# Substitutions in a minibinder against a DUF3622 protein

The target, a DUF3622 domain-containing protein from Gammaproteobacteria: MAKFDYRIVEKRNAWAAEITRQVTSRRTVVSKRQLGFESEAEAVEWAQKELVEFAKTQAVRNDRKSEQRTEKEEMIARKKEKSAAQKAEYEAARDAANDEDEYDYDEE

The starting design, a 69-residue minibinder: SNFKELMKILKEKLEYLKKLAKKTGDEEMEDVVDDVEDQAEDVENEEQVENMIETVEDLIEVFEEKLSS

The predicted pose of the binder on its target:
Amino acid sequence: MAKFDYRIVEKRNAWAAEITRQVTSRRTVVSKRQLGFESEAEAVEWAQKELVEFAKTQAVRNDRKSEQRTEKEEMIARKKEKSAAQKAEYEAARDAANDEDEYDYDEE
Amino acid sequence: SNFKELMKILKEKLEYLKKLAKKTGDEEMEDVVDDVEDQAEDVENEEQVENMIETVEDLIEVFEEKLSS
């Protein structure tokens, strides 16, 4: 089932188009409704155009989210690299100090 | 029921729906709220606002069901 779809409803001598959206694996809701079409064909034409617009809007959102995830992942990776470098620098300084202390003890 | 009062009701329900979407942490539900908010900016009459209120009420039910399961 497509994430966005449409359906046509006949009501009181008029036609309505409903744009549906799947919100969960089991739930679909009407996202947009237009009433008052004179024919089924007019309702379908409107619905097909609206589906294109909904898909475009969602694609833009998906691209934006992907960019934000990539930026966040890069920031996390840089932070991990910086933290690892700082830990390595600390450990190297500690090891150097330990060598000097051990050497001093052995002499005296 | 006049347009201005219905718009106030719609906005209050939208704020609640937005809070529910944030609680789920589900990007899909946040996208749904964004779509509805965009549509709410385009309403021009009482019938459209009433239809939007029904849509938001349906969404609230779906989001609450998600949070309780």
């Amino acid at each position: 089932m497509a994430k966005f779809d449409y359906r046509i409803v006949e009501k009181r001598n008029a036609w309505a188009a409903e744009i549906t959206r799947q919100v969960t694996s089991r739930r679909t809701v009407v996202s947009k409704r237009q009433l008052g079409f004179e024919s089924e064909a007019e309702a379908v034409e409107w619905a097909q155009k609206e589906l294109v617009e909904f898909a475009k809007t969602q694609a833009v959102r998906n691209d934006r989210k992907s960019e934000q995830r990539t930026e966040k992942e890069e920031m996390i990776a840089r932070k991990k690299e910086k933290s690892a470098a700082q830990k390595a620098e600390y450990e190297a300084a500690r090891d150097a100090a330990n060598d000097e202390d051990e050497y001093d003890y052995d002499e005296e | 029921s006049n347009f201005k009062e219905l718009m106030k009701i719609l906005k209050e329900k939208l704020e609640y729906l937005k809070k529910l979407a944030k609680k789920t942490g589900d990007e899909e539900m946040e996208d749904v709220v964004d779509d509805v908010e965009d549509q709410a900016e385009d309403v021009e009459n009482e019938e459209q606002v009433e239809n939007m209120i029904e849509t938001v009420e349906d969404l609230i039910e779906v989001f609450e069901e998600k949070l309780s399961s």

The target site includes strand residues between R21 and L35, a helical stretch from F54 to K65, and K3 in a loop. It mixes arginines and lysines with nonpolar side chains such as V23, V29 and V30.

All structures and outcomes here come from computed models and comparisons between them, not from measurement. Each step alters the running best, initially the starting design. Residues belong to the binder unless assigned to the target.

## Step 1: D35A and F63L

D35 sits in helix 2 and F63 in helix 3. Their contacts are unknown, because the starting design cannot be placed reliably on the target. Would D35A with F63L be worth keeping?

No, predicted binding declines. The variant has no reliable placement either, so contacts cannot explain the result.

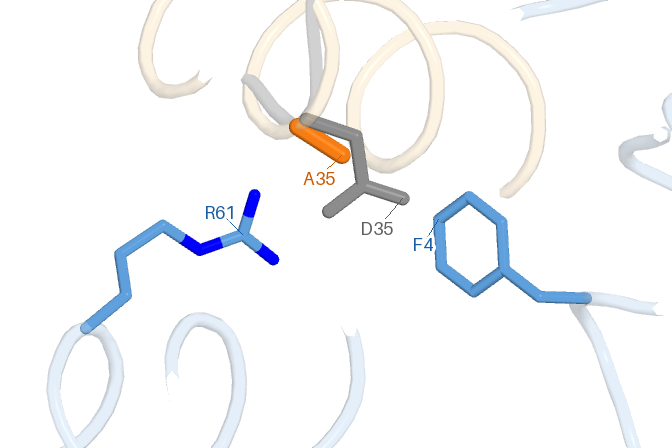
D35A near target F4 and R61, with the old binder laid onto the new pose, the old side chain gray, the new one orange and target residues blue. Here and below, any dashes link polar atoms that lie close in one sampled model; only those that persist from model to model count as bonds in the text.

## Step 2: V36F and L59N

V36 in helix 2 and L59 in helix 3 likewise have no known partners. Do V36F and L59N weaken or strengthen the association?

They strengthen it greatly in the prediction, and the variant becomes the running best. The binder now has a defined position: F36 rests against target S31, while N59 lies against target V29 and hydrogen-bonds to the backbone of target V30. An amide can pair with an exposed strand backbone as leucine cannot, and the ring may add a snug fit. Neither effect is isolated.

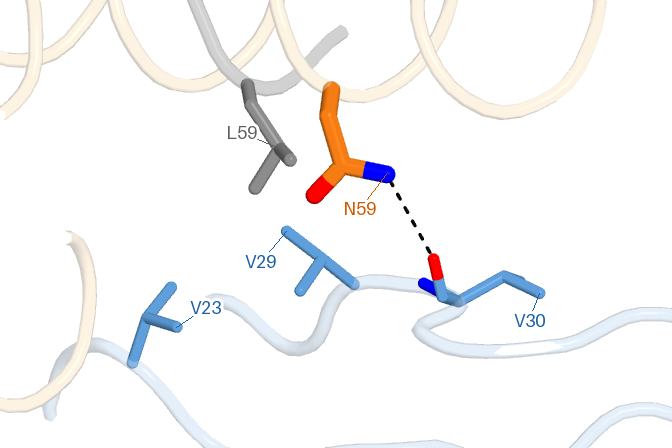
L59N beside target V23, V29 and V30.

## Step 3: E27W and F36A

In helix 2, E27 grazes target K65 and R69, and F36 rests on target S31. What is the verdict on E27W with F36A: tighter, looser or the same?

Much looser, as modelled, and the binder can no longer be placed with confidence. Losing the ring at 36 plausibly removes needed packing, though trading an acid for bulky tryptophan may also hurt.

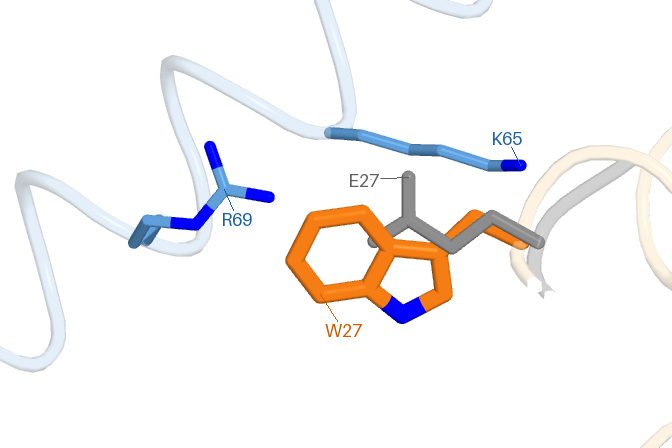
E27W with target K65 and R69.

## Step 4: M29L and N59L

M29 in helix 2 lies against target V23, and N59 meets target V29 and the V30 backbone. Is the M29L, N59L variant a poorer binder than the running best?

Yes, it is predicted to be far poorer. L29 only brushes target V23, and L59 still meets target V29 but has no hydrogen bond. V32 gains contact with target R21, while N51 and D58 let go of target R33. The amide at 59 may hold helix 3 in register along the strand, although M29L could share the blame.

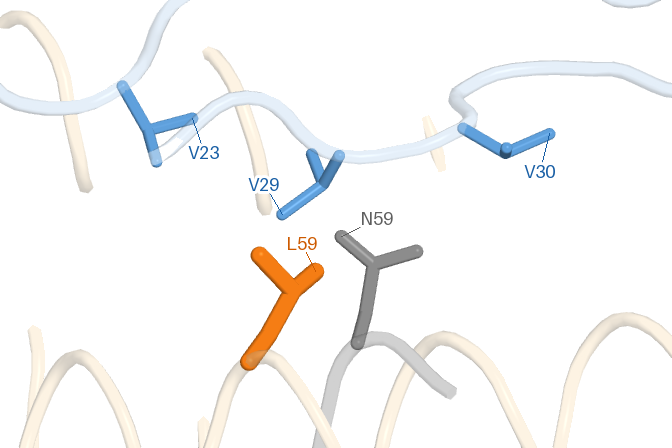
N59L beside target V23, V29 and V30.

## Step 5: D35Y, Q39N and D58S

D35 forms salt bridges with target R21 and R61 and touches target F54. Q39, also in helix 2, hydrogen-bonds to the target's S31 backbone and lies along its K32. D58 in helix 3 pairs with target R33. Would ordering D35Y, Q39N and D58S give you a better binder?

No, the prediction is a much worse one, with no dependable placement. Removing acids that face arginines is a likely cause, and the shorter amide at 39 may fall short of the backbone.

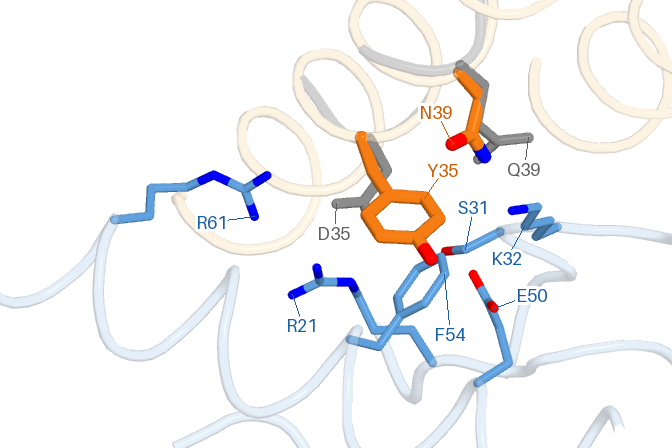
D35Y and Q39N laid onto the earlier design's pose, near target R21, S31, K32, F54 and R61.

## Step 6: D31I and T55D

D31 in helix 2 meets the target helix, hydrogen-bonding to its Q58, touching R61 and pairing with K65. T55 in helix 3 rests on target V30 and hydrogen-bonds to target R33. Suppose a supervisor asks: does the D31I, T55D version beat the running best?

No, it is expected to bind far more poorly, and its position becomes uncertain. Isoleucine cannot replace the polar bonds of D31, and a charge at 55 may be costly to bury against valine.

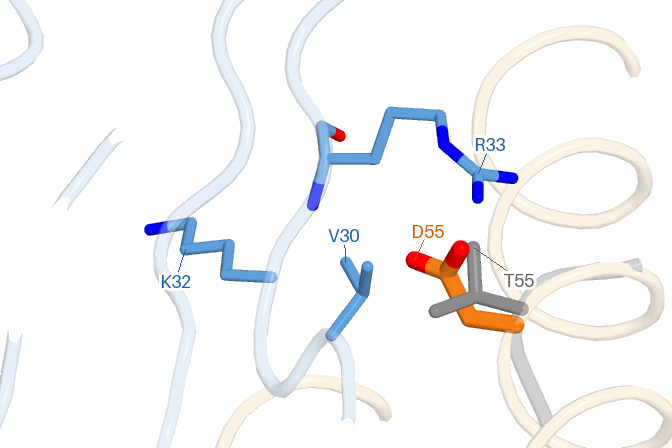
T55D laid onto the earlier design's pose, near target V30, K32 and R33.

## Step 7: E27I and E65A

E27 lightly contacts target K65 and R69, while E65 in helix 3 forms a salt bridge with target R27. Would E27I with E65A be worth adopting?

No, computed binding declines. Neither new residue keeps a consistent contact, and D31 no longer rests on target R61. Both substitutions remove negative charge near basic side chains, which probably reduces attraction.

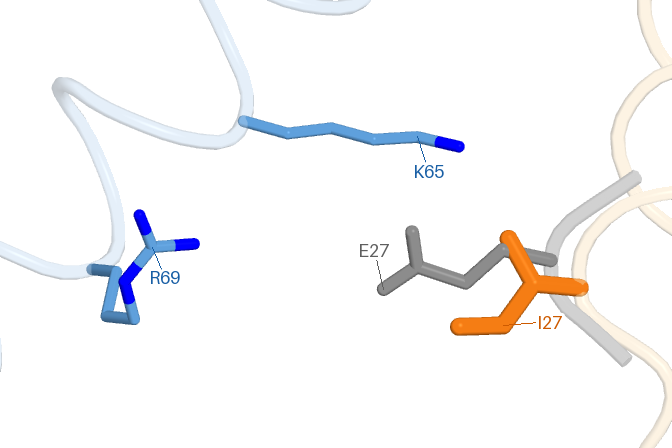
E27I with target K65 and R69.

## Step 8: E27Q, E28A and D31G

Along helix 2, E27 skirts target K65 and R69, E28 pairs with target R21, and D31 engages target Q58, R61 and K65. Do E27Q, E28A and D31G weaken or strengthen the association?

They weaken it sharply in the model, leaving no trustworthy placement. Stripping this acidic patch is the likely reason, and glycine may also destabilize the helix.

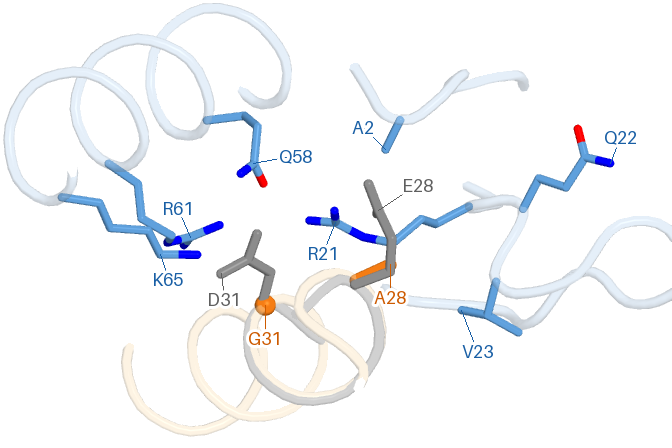
E28A and D31G laid onto the earlier design's pose, near target R21, V23, Q58, R61 and K65.

## Step 9: E27D, E28D and S68A

E27 again starts near target K65 and R69, and E28 at target R21. S68 in helix 3 has no regular partner. Is binding tighter, looser or the same with E27D, E28D and S68A?

About the same, by prediction, so the running best stays. D27 grazes target K65, D28 pairs with target K3 and touches target V23, and A68 remains free. Shorter side chains seem tolerable here when the charge is kept.

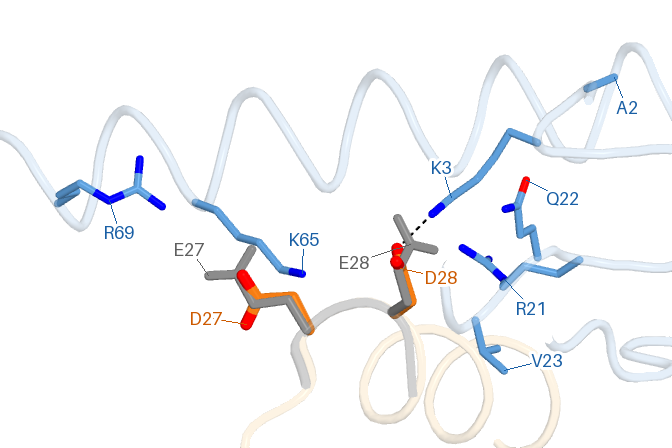
E28D and E27D with target K3, R21, V23, K65 and R69.

## Step 10: T55I, V62D and E65D

In helix 3, T55 contacts target V30 and R33, V62 nestles against target R27 and V29, and E65 pairs with target R27. Is the T55I, V62D, E65D variant a poorer binder?

Yes, it is predicted to be poorer. I55 leans on target K32 and R33 without a hydrogen bond. D62 gains a salt bridge with target R27 but leaves target V29, and D65 makes no lasting contact. The new charge pair apparently does not repay these losses.

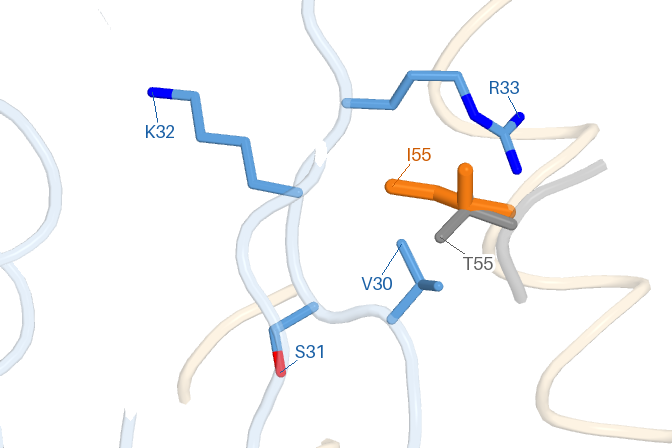
T55I beside target V30, S31, K32 and R33.

## Step 11: E28D and D58E

E28 forms a salt bridge with target R21, as D58 does with target R33. Would ordering E28D with D58E give you a better binder?

Yes, a better one is predicted, and it becomes the running best. D28 meets target K3 and V23, E58 keeps the bridge to target R33, and D26 gains packing and a hydrogen bond with target T24. E28D brings no net gain among the substitutions of step 9, so the longer reach of E58 may matter, but no variant isolates it.

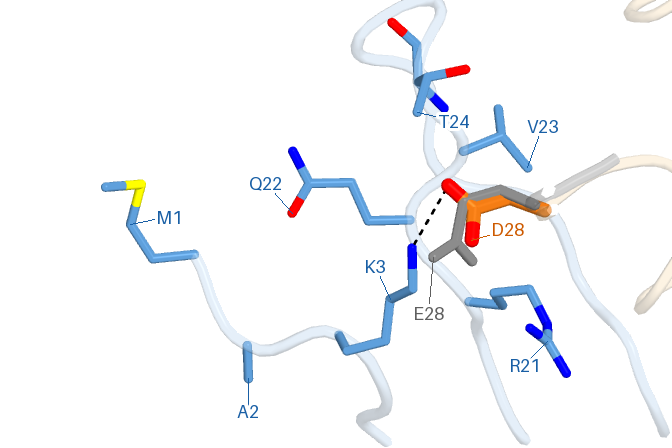
E28D with target K3, R21, V23 and T24.

## Step 12: E27R and E58K

E27 now pairs with target R69, and E58 with target R33. A colleague asks you to check: is the E27R, E58K version better than the running best?

No, its modelled binding is far poorer. R27 puts positive charge beside target K65 and R69, and K58 has no stable contact. E54 takes over the bridge to target R33, but T55 loses its hydrogen bond there, and packing on target T24 and R61 is reduced. Charge repulsion is the likely explanation.

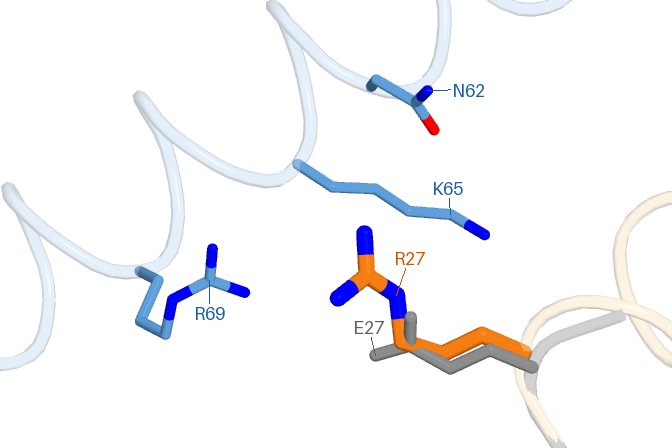
E27R with target N62, K65 and R69.

## Step 13: E27L and Q39Y

E27 bridges to target R69, while Q39 bonds to the target's S31 backbone and lies along its K32. Would E27L with Q39Y be worth keeping?

No, predicted binding falls steeply. L27 has no consistent partner, and Y39 lies against target K32 and F54 without the backbone bond. V32 picks up target R21, but D26 loses target T24. Added nonpolar contact seems a poor exchange for these polar bonds.

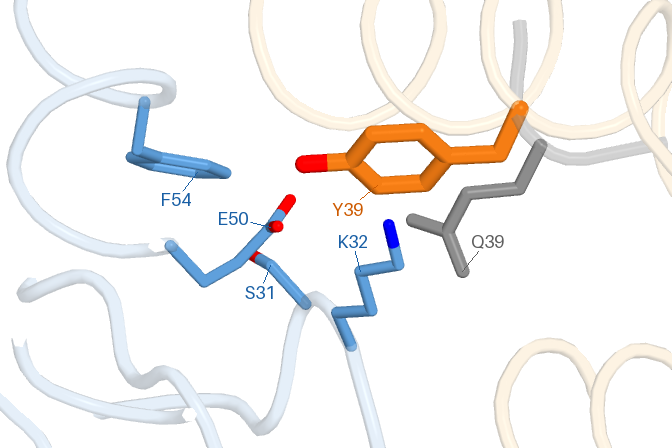
Q39Y with target S31, K32, E50 and F54.

## Step 14: M29I and D31S

M29 rests on target V23. D31 now pairs with target R21, R61 and K65 and hydrogen-bonds to target Q58. Do M29I and D31S weaken or strengthen the association?

They are computed to weaken it greatly. I29 still meets target V23, but the binder's S31 only brushes the aspartate's former partners. D26 and D28 lose contact with target T24 and V23 respectively, while V32 gains target V29 and D34 gains target R61. The missing charge at 31 looks the likelier cause, though it is not tested alone.

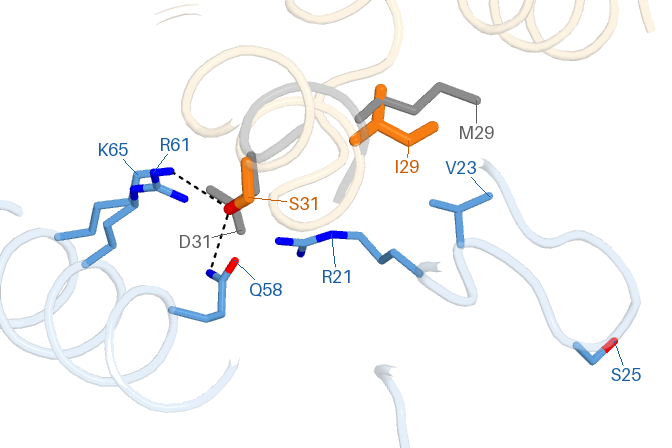
D31S and M29I with target R21, V23, Q58, R61 and K65.

## Step 15: K66I and S69Q

K66 in helix 3 just reaches target S25, and S69 in the terminal loop has no regular partner. What is the verdict on K66I with S69Q: tighter, looser or the same?

Tighter, as predicted, giving a new running best. I66 settles against target T24 and R27, and Q69 grazes that arginine. V32 gains contact with target R21 and D35 bonds to target S31, although D26 loses its hydrogen bond to target T24. Isoleucine may help both by packing and by removing a positive charge near arginine.

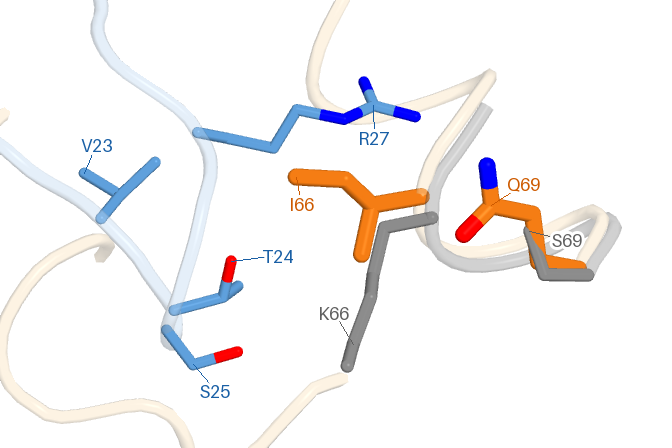
K66I and S69Q with target V23, T24, S25 and R27.

## Step 16: D26N, V32A and D38K

D26, in a loop, skims target T24. In helix 2, V32 lies against target R21 and V29, and D38 pairs with target R61. Is the D26N, V32A, D38K variant a poorer binder than the running best?

No, it is predicted to be better, and it is carried forward. N26 hydrogen-bonds to the target's V23 backbone, A32 lightly touches target R21 and S31, and K38 sits near the like-charged target R61. D28 gains a bridge to target R21, and N51 gains packing on target R33. E27 and D31 lose their bridges to target R69 and R21 respectively, and D35 its bond to target S31. The contacts do not clearly explain the gain, though the new backbone bond may offset a cost at K38.

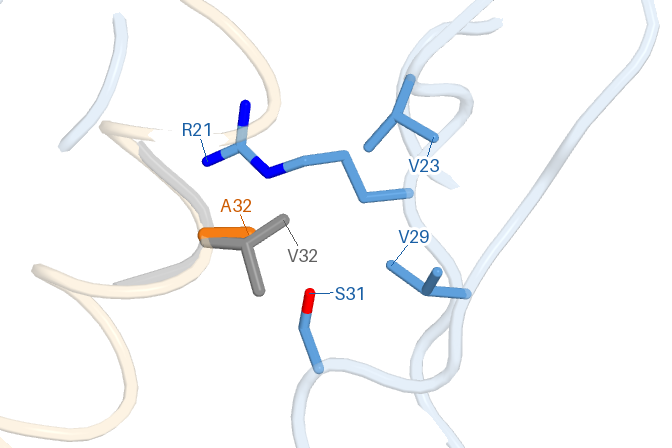
V32A with target R21, V23, V29 and S31.

## The resulting design

The best design overall: SNFKELMKILKEKLEYLKKLAKKTGNEDMEDAVDDFEKQAEDVENEEQVENMIETVEENIEVFEEILSQ

It carries D26N, E28D, V32A, V36F, D38K, D58E, L59N, K66I and S69Q. It is predicted to bind far better than the start, with a confidently modelled interface.

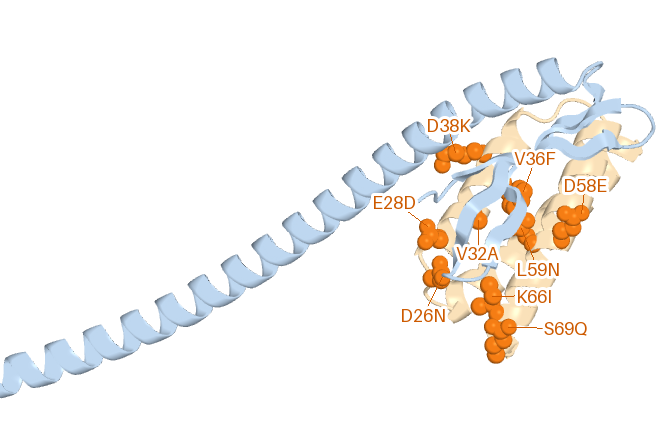
The final complex, with the target pale blue, the binder pale orange and side chains that differ from the start as orange spheres.

## What this target wants from a binder

The predictions favor acids facing the target's basic residues. In helix 2, positions 27, 28, 31, 34 and 35 address target K3, R21, R61 and K65. In helix 3, positions 58 and 65 meet target R33 and R27.

They also favor amides at 26, 39, 51 and 59, which bond to the target's strand backbone, and threonine at 55 for target V30 and R33. Nonpolar M29, F36, V62 and I66 supply packing against target V23, S31, V29 and R27.

The predictions discourage neutralizing or reversing the acids at 27, 31 and 58, exchanging the amides at 39 and 59 for hydrophobic side chains, and shrinking F36. Not every salt bridge is essential, since the design improves while giving up the one at 38. Because the substitutions come in groups, each preference at a single position remains an inference.